The target is a bacterial ArsR family transcriptional regulator: MLNPNNKTHVIRSVMKAIYNLSDEENYSVYDAEDIASYLGLKQKIVDETIAILWDAGFLVECMTREDDGAATYCLTDRAIDLVEMG

The starting antibody Fv, numbered sequentially along each chain, is: VH: QVQLQESGPGLVKPSETLSLTCTVSGYSDFDYGLPGWIRQPPGKGLEWIGSITSSGLAFYNPSLKTRVTISVDTSKNQFSLKLSSVTAADTAVYYCARHREVLLFSGDDDVDSFFIWGQGTMVTVSS VL: QSALTQPPSASGSPGQSVTISCTGTSSDVGLIHDASWYQQHPGKAPKLMIYENTERPSGVPDRFSGSKSGNTASLTVSGLQAEDEADYYCSSVRRGGQYVFGGGTKLTVL

The predicted pose of the binder on its target:
Amino acid sequence: MLNPNNKTHVIRSVMKAIYNLSDEENYSVYDAEDIASYLGLKQKIVDETIAILWDAGFLVECMTREDDGAATYCLTDRAIDLVEMG
Amino acid sequence: QVQLQESGPGLVKPSETLSLTCTVSGYSDFDYGLPGWIRQPPGKGLEWIGSITSSGLAFYNPSLKTRVTISVDTSKNQFSLKLSSVTAADTAVYYCARHREVLLFSGDDDVDSFFIWGQGTMVTVSS
Amino acid sequence: QSALTQPPSASGSPGQSVTISCTGTSSDVGLIHDASWYQQHPGKAPKLMIYENTERPSGVPDRFSGSKSGNTASLTVSGLQAEDEADYYCSSVRRGGQYVFGGGTKLTVL
Repeated sequence: MLNPNNKTHVIRSVMKAIYNLSDEENYSVYDAEDIASYLGLKQKIVDETIAILWDAGFLVECMTREDDGAATYCLTDRAIDLVEMG
Repeated sequence: QVQLQESGPGLVKPSETLSLTCTVSGYSDFDYGLPGWIRQPPGKGLEWIGSITSSGLAFYNPSLKTRVTISVDTSKNQFSLKLSSVTAADTAVYYCARHREVLLFSGDDDVDSFFIWGQGTMVTVSS
Repeated sequence: QSALTQPPSASGSPGQSVTISCTGTSSDVGLIHDASWYQQHPGKAPKLMIYENTERPSGVPDRFSGSKSGNTASLTVSGLQAEDEADYYCSSVRRGGQYVFGGGTKLTVL
């Protein structure tokens, strides 16, 4: 179980991963399962963190993949500004 | 302590496939991180080849993408590199490495285990 | 050619400080939030010296420090010692999941 200090680090890490997995046009083919695999984190932790970022207005859905119907995630412009400024 | 060890032939003929394996010891599956391969031609700089997740999602250097395949076998704690159609330009020291973006449970001791390189193996492409 | 530009060489005398720069050559690389620095002695694997712009792994002396401002990360080695003579590489992650290295800097201790 994550303690509260690690929750902030997990949120930062998921946000950075979404940024890094997107391309230069802020587009991504990677879903929540791909993000979890990229980070080496349990799926449930990533799903909960995506919900937090979504509710905070930091995410948009980039696309719905045709082969499996999975949503992919990109950062909003506000979130990109935060990641890029530090 | 996590350790990475490269294995494979040190000499490969032009046009053939370079094949290397990295064996990871000393950690559990949740410490796997983002394994990958980096190479360094003699007297030159470091070049990232590609990385792979434990689920098999791979990322490749665009300049090598058409010739490279990285795969993972989590049951053996191994990941591998295949580079096809090699030329003399592929002569280099090849490193396996593990890189992780997240320091979830960091204390001073935990940080070092997430940024580990193998010792490297020289692969010469020569006829 | 590298997406991260480093000077090819740097030098200093024992006890002095040297700063090595690493600059992104495009906005997507230079705006990537975390820079890492590696030290490589001849014939050895690279060793992580700095991660997340400023953090030192356990066992790295505090005379190695990192910083980042805008598109430029910097490694400063203070109190130079003979064993600091090595090649130094910066690295970062660019969008698309690509890992990038700078071209390397040969540090000479005079």

All structures and effects described here come from computation rather than experiment.

Should VH L57P/F59N be introduced, predicted recognition of the target deteriorates. In the starting design, these CDR-H2 positions form a hydrophobic patch, with VH L57 against target Y30 and D34, and VH F59 against target L21, Y30 and Y38. The variant cannot be placed reliably, so loss of this packing is only a plausible explanation. The starting design remains the current lead.

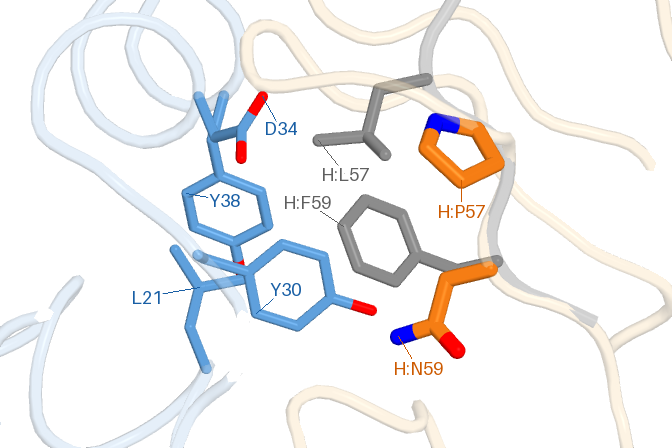
VH L57P/F59N is laid onto the earlier pose near target L21, Y30, D34 and Y38, with old side chains gray, new ones orange and target residues blue. The close-ups each come from a single predicted structure, whose polar contacts are dashed; the text counts only contacts that most of the models share.

Engineered into the current lead, VH F59H with VL R94K greatly loosens predicted binding. VL R94 only grazed target N20, so the more polar ring at VH 59 is the likelier cause, although the model again yields no dependable pose. Both changes are dropped.

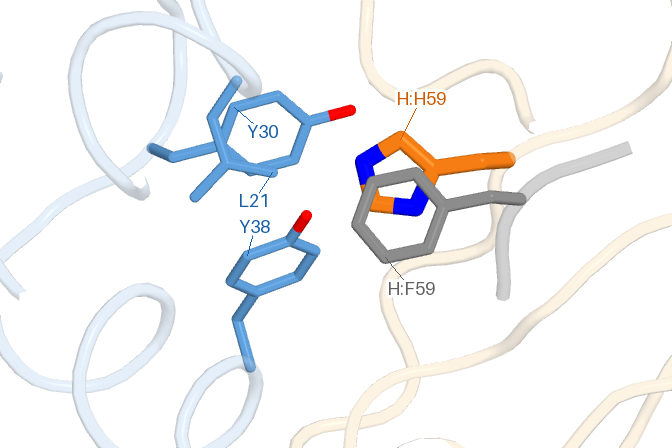
VH F59H is shown with target L21, Y30 and Y38.

Modelled engagement of the target by the VH V102S/L104P variant intensifies. In CDR-H3, VH V102 had no stable contact, whereas the serine's backbone hydrogen-bonds to target H9. The proline replaces a backbone hydrogen bond to target N6 with packing and may stiffen the loop. This variant becomes the current lead.

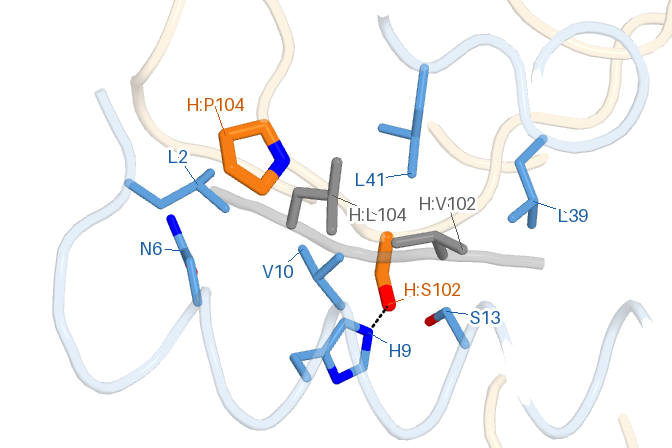
VH V102S/L104P is shown with target L2, N6, H9 and nearby residues.

Introduced together, VH F105D and VL G97P improve the expected affinity. VH F105 had no consistent contact in the current lead, and the aspartate only skims target K42 and I45. The CDR-L3 proline gives up a backbone hydrogen bond to target N20 but packs against target Y38. As the binder shifts, VL Y99 hydrogen-bonds to that tyrosine and VL I32 reaches target V83, while VH P104 leaves target N6. Both changes are carried forward.

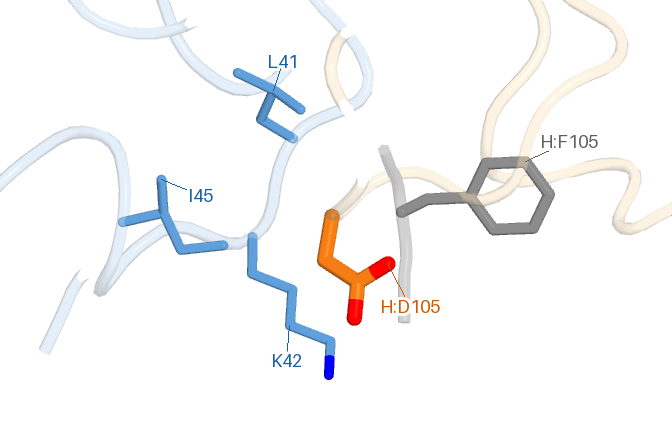
VH F105D is shown with target L41, K42 and I45.

Should VH G107P and VL L31Y be made, predicted recognition continues essentially unaltered. In a shifted pose, the CDR-L1 tyrosine rests on target V83 and G86, improving on the leucine's marginal contacts, but VH 107 loses its backbone hydrogen bond to target H9. The effects may cancel, and the current lead stands.

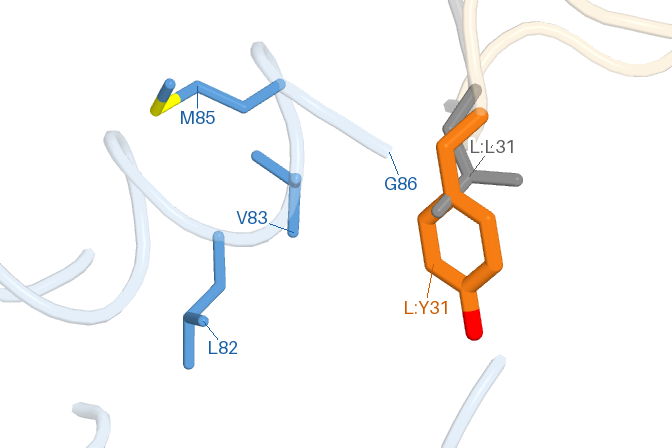
VL L31Y is shown with target L82, V83, M85 and G86.

Added to the current lead, VH L57N with VL I32L loosens modelled binding. The asparagine retains its packing and adds a hydrogen bond to target D34, while the leucine keeps target Y19 and V83 but loses K16. The binder moves, and VH T53 and S55 both lose hydrogen bonds to target S37, which may outweigh the new contacts. Neither change is kept.

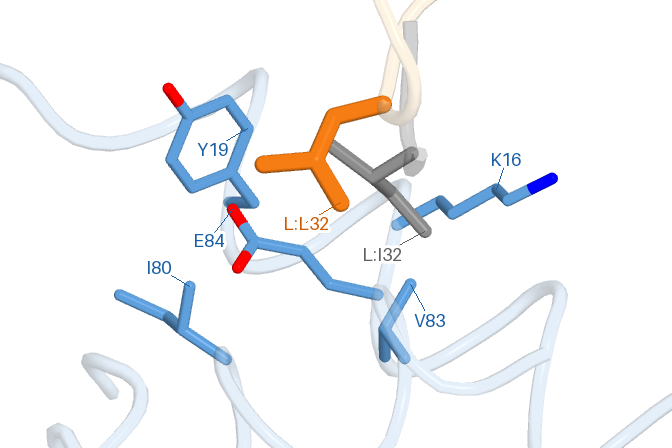
VL I32L is shown with target K16, Y19, V83 and nearby residues.

Predicted engagement by the VH T53S/D110P variant persists at about the same level. Serine preserves the hydroxyl, hydrogen bond and packing at target S37, suggesting that the threonine methyl is dispensable. VH 110 makes no steady contact as either residue. VL L31 and I32 gain backbone hydrogen bonds to target R12 while VL Y99 loses its bond to target Y38. The current lead is retained.

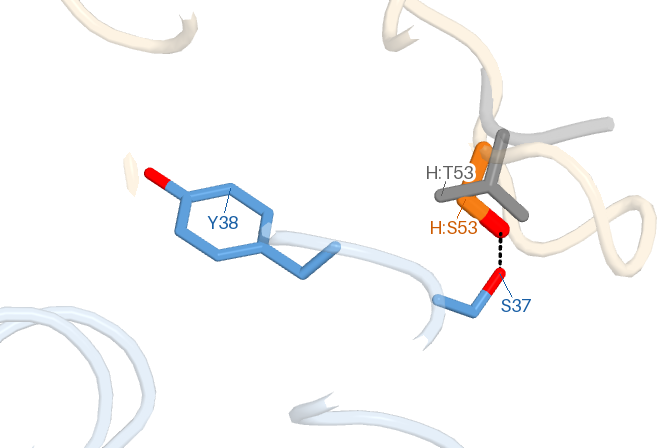
VH T53S is shown with target S37 and Y38.

Introduced into the binder, VH L34W with VL G96A compromises the expected affinity. The CDR-H1 tryptophan still packs on target Y38, and the alanine keeps the backbone hydrogen bonds to target N20 and S22 while adding contact with D23. The added bulk may nevertheless displace the binder, since VL I32 leaves target Y19 and V83, and VL E52 loses a hydrogen bond to target H9. The pair is discarded.

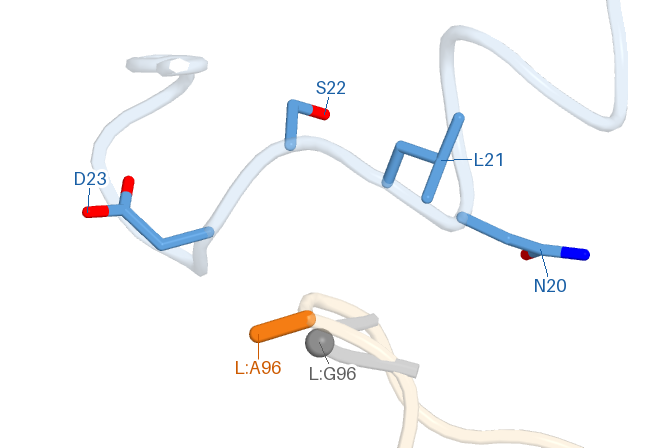
VL G96A is shown with target N20, L21, S22 and D23.

Should VH F59P and VL D34N be made, modelled recognition deteriorates. Proline only brushes target Y30, where phenylalanine also covered L21 and Y38. The neutral asparagine cannot maintain the aspartate's salt bridges to target R12 and K16. Either loss could explain the decline in this shifted pose, and neither change advances.

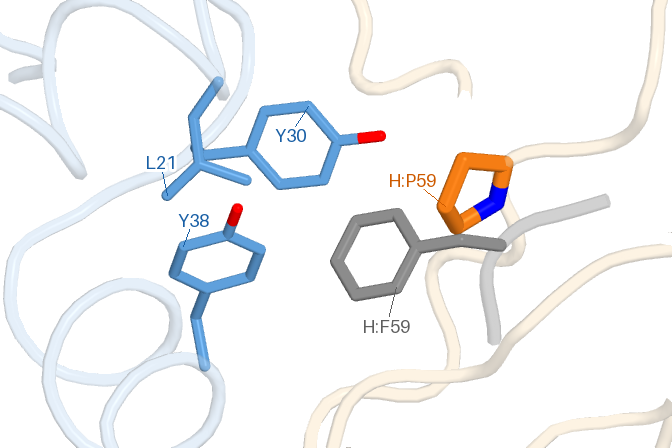
VH F59P is shown with target L21, Y30 and Y38.

Built into the current lead, VH D105S/S106G roughly preserves predicted binding. The pose shifts, and light contacts with target K42, I45 and N6 give way to similarly light ones around N6, H9, V10 and L41. These loop positions appear peripheral, and the current lead stays.

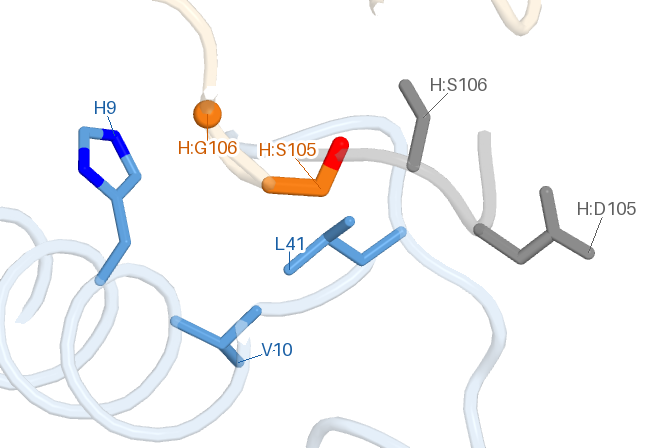
VH D105S/S106G is shown near target H9, V10 and L41, with the old binder laid onto the new pose.

With VH T53Q and VL I32M, modelled engagement wanes. The longer glutamine hydrogen-bonds to the backbone of target S37 and Y38. The flexible methionine gains target R12 and M15 but leaves Y19, and VL Y99 loses its bond to target Y38. The rearranged contacts do not clearly account for the result. Both changes are set aside.

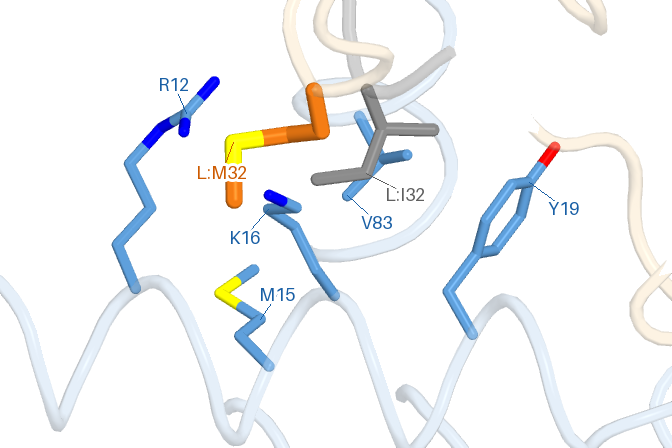
VL I32M is shown with target R12, M15, K16, Y19 and V83.

Introduced into the binder, VH L34I/D108S largely conserves the expected affinity. Isoleucine packs against target Y38 as its isomer leucine did, and VH 108 hardly reaches target H9 with or without its charge. The current lead is unchanged.

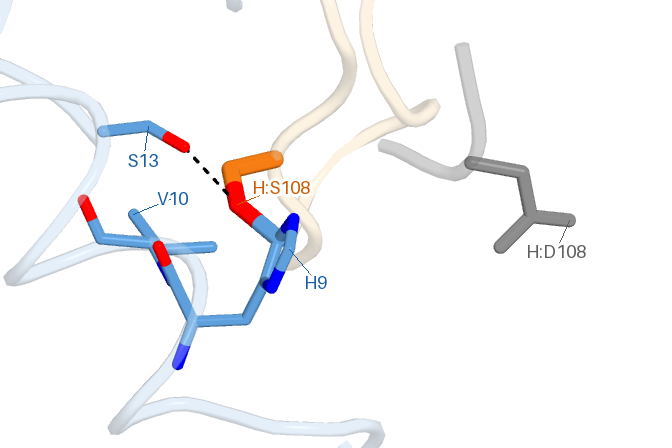
VH D108S is shown near target H9, V10 and S13, with the old binder laid onto the new pose.

Should VL I32D/P97S be made, predicted recognition deteriorates sharply. Aspartate loses all of the isoleucine's packing on target K16, Y19 and V83, probably because a carboxylate suits this largely nonpolar surface poorly. Serine restores the backbone bond to target N20 and hydrogen-bonds to Y38, but the proline's packing goes, as do the hydrogen bonds from VL E52 and Y99. The variant is rejected.

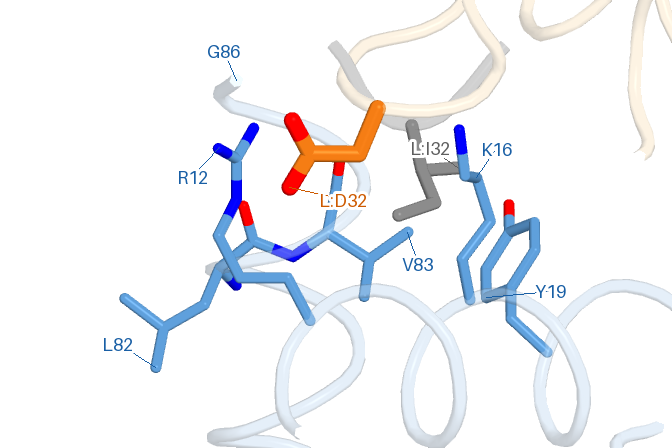
VL I32D is shown with target K16, Y19, V83 and nearby residues.

Engineered into the current lead, VH T53Q/S106W greatly loosens modelled binding. Glutamine now packs against target S37 without a hydrogen bond. Tryptophan reaches target V10 and I45, where serine only grazed N6, but its bulk may strain the loop. Both variants carrying VH T53Q fare worse, which implicates it without isolating it. Neither change is retained.

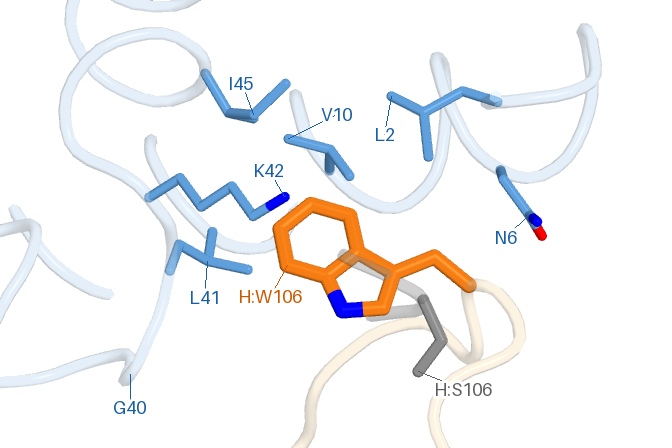
VH S106W is shown with target N6, V10, I45 and nearby residues.

With VH S55T and VL G30R, predicted engagement intensifies. Threonine keeps the hydrogen bond to target S37. The CDR-L1 glycine had no stable contact, whereas arginine packs against target E84 and forms a salt bridge with it. The pose shifts, adding a salt bridge from VL E52 to target K16, while VL I32 leaves target Y19 and V83. The new charge pairs probably outweigh that loss, and this variant becomes the current lead.

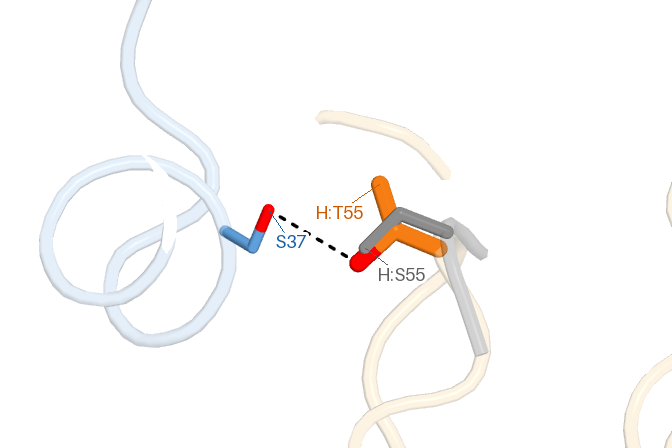
VH S55T is shown with target S37.

Introduced into the binder, VH L57R/G107D leaves the expected affinity about the same. Arginine keeps the packing on target Y30 and D34 and forms a salt bridge with the latter, but nearby target R65 may repel it. VH S54 takes over hydrogen bonding to target S37 from VH T55, and VH 107 remains without steady contact. The current lead is kept.

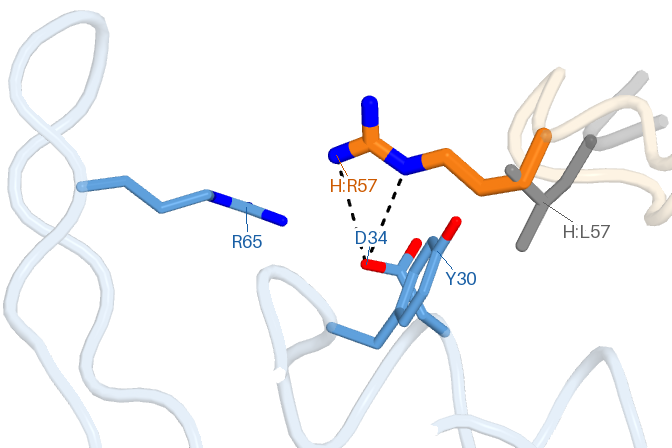
VH L57R is shown with target Y30, D34 and R65.

The best design carries VH S55T/V102S/L104P/F105D and VL G30R/G97P. It has a confidently modelled interface and is predicted to bind far better than the start: VH: QVQLQESGPGLVKPSETLSLTCTVSGYSDFDYGLPGWIRQPPGKGLEWIGSITSTGLAFYNPSLKTRVTISVDTSKNQFSLKLSSVTAADTAVYYCARHRESLPDSGDDDVDSFFIWGQGTMVTVSS VL: QSALTQPPSASGSPGQSVTISCTGTSSDVRLIHDASWYQQHPGKAPKLMIYENTERPSGVPDRFSGSKSGNTASLTVSGLQAEDEADYYCSSVRRGPQYVFGGGTKLTVL

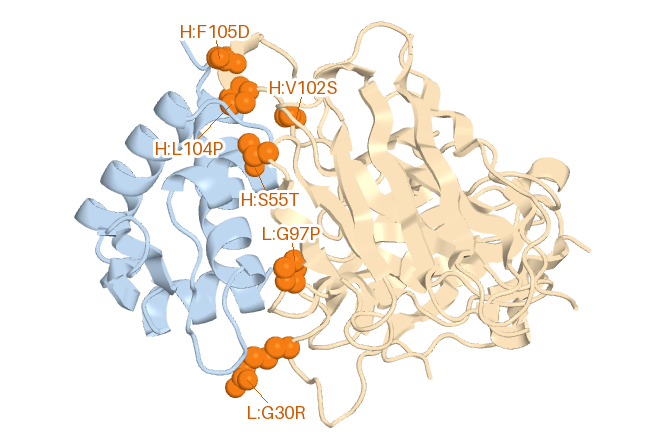
The final complex is shown with the target pale blue, the binder pale orange and side chains that differ from the start as orange spheres.

Although every change was tested in a pair, the predictions favor a consistent arrangement. Target L21, Y30 and Y38 call for nonpolar packing from phenylalanine at VH 59, leucine or isoleucine at VH 34 and proline at VL 97. Small hydroxyl side chains at VH 53 and 55 suit target S37. The target's Y19–N26 segment is held throughout by VL R95 and the backbone of VL G96. Charge pairing is favored from VL D34 and E52 to target K16, and from VL R30 to target E84. CDR-H3 accommodates serine at VH 102 and proline at VH 104, and tolerates several changes further along.

The predictions disfavor variants that replace VH F59, neutralize VL D34 or add bulk at VH 34, 53 or 106 or VL 96. They also disfavor all the replacements tried at VL I32, especially aspartate, even though that isoleucine's packing fades in the best design.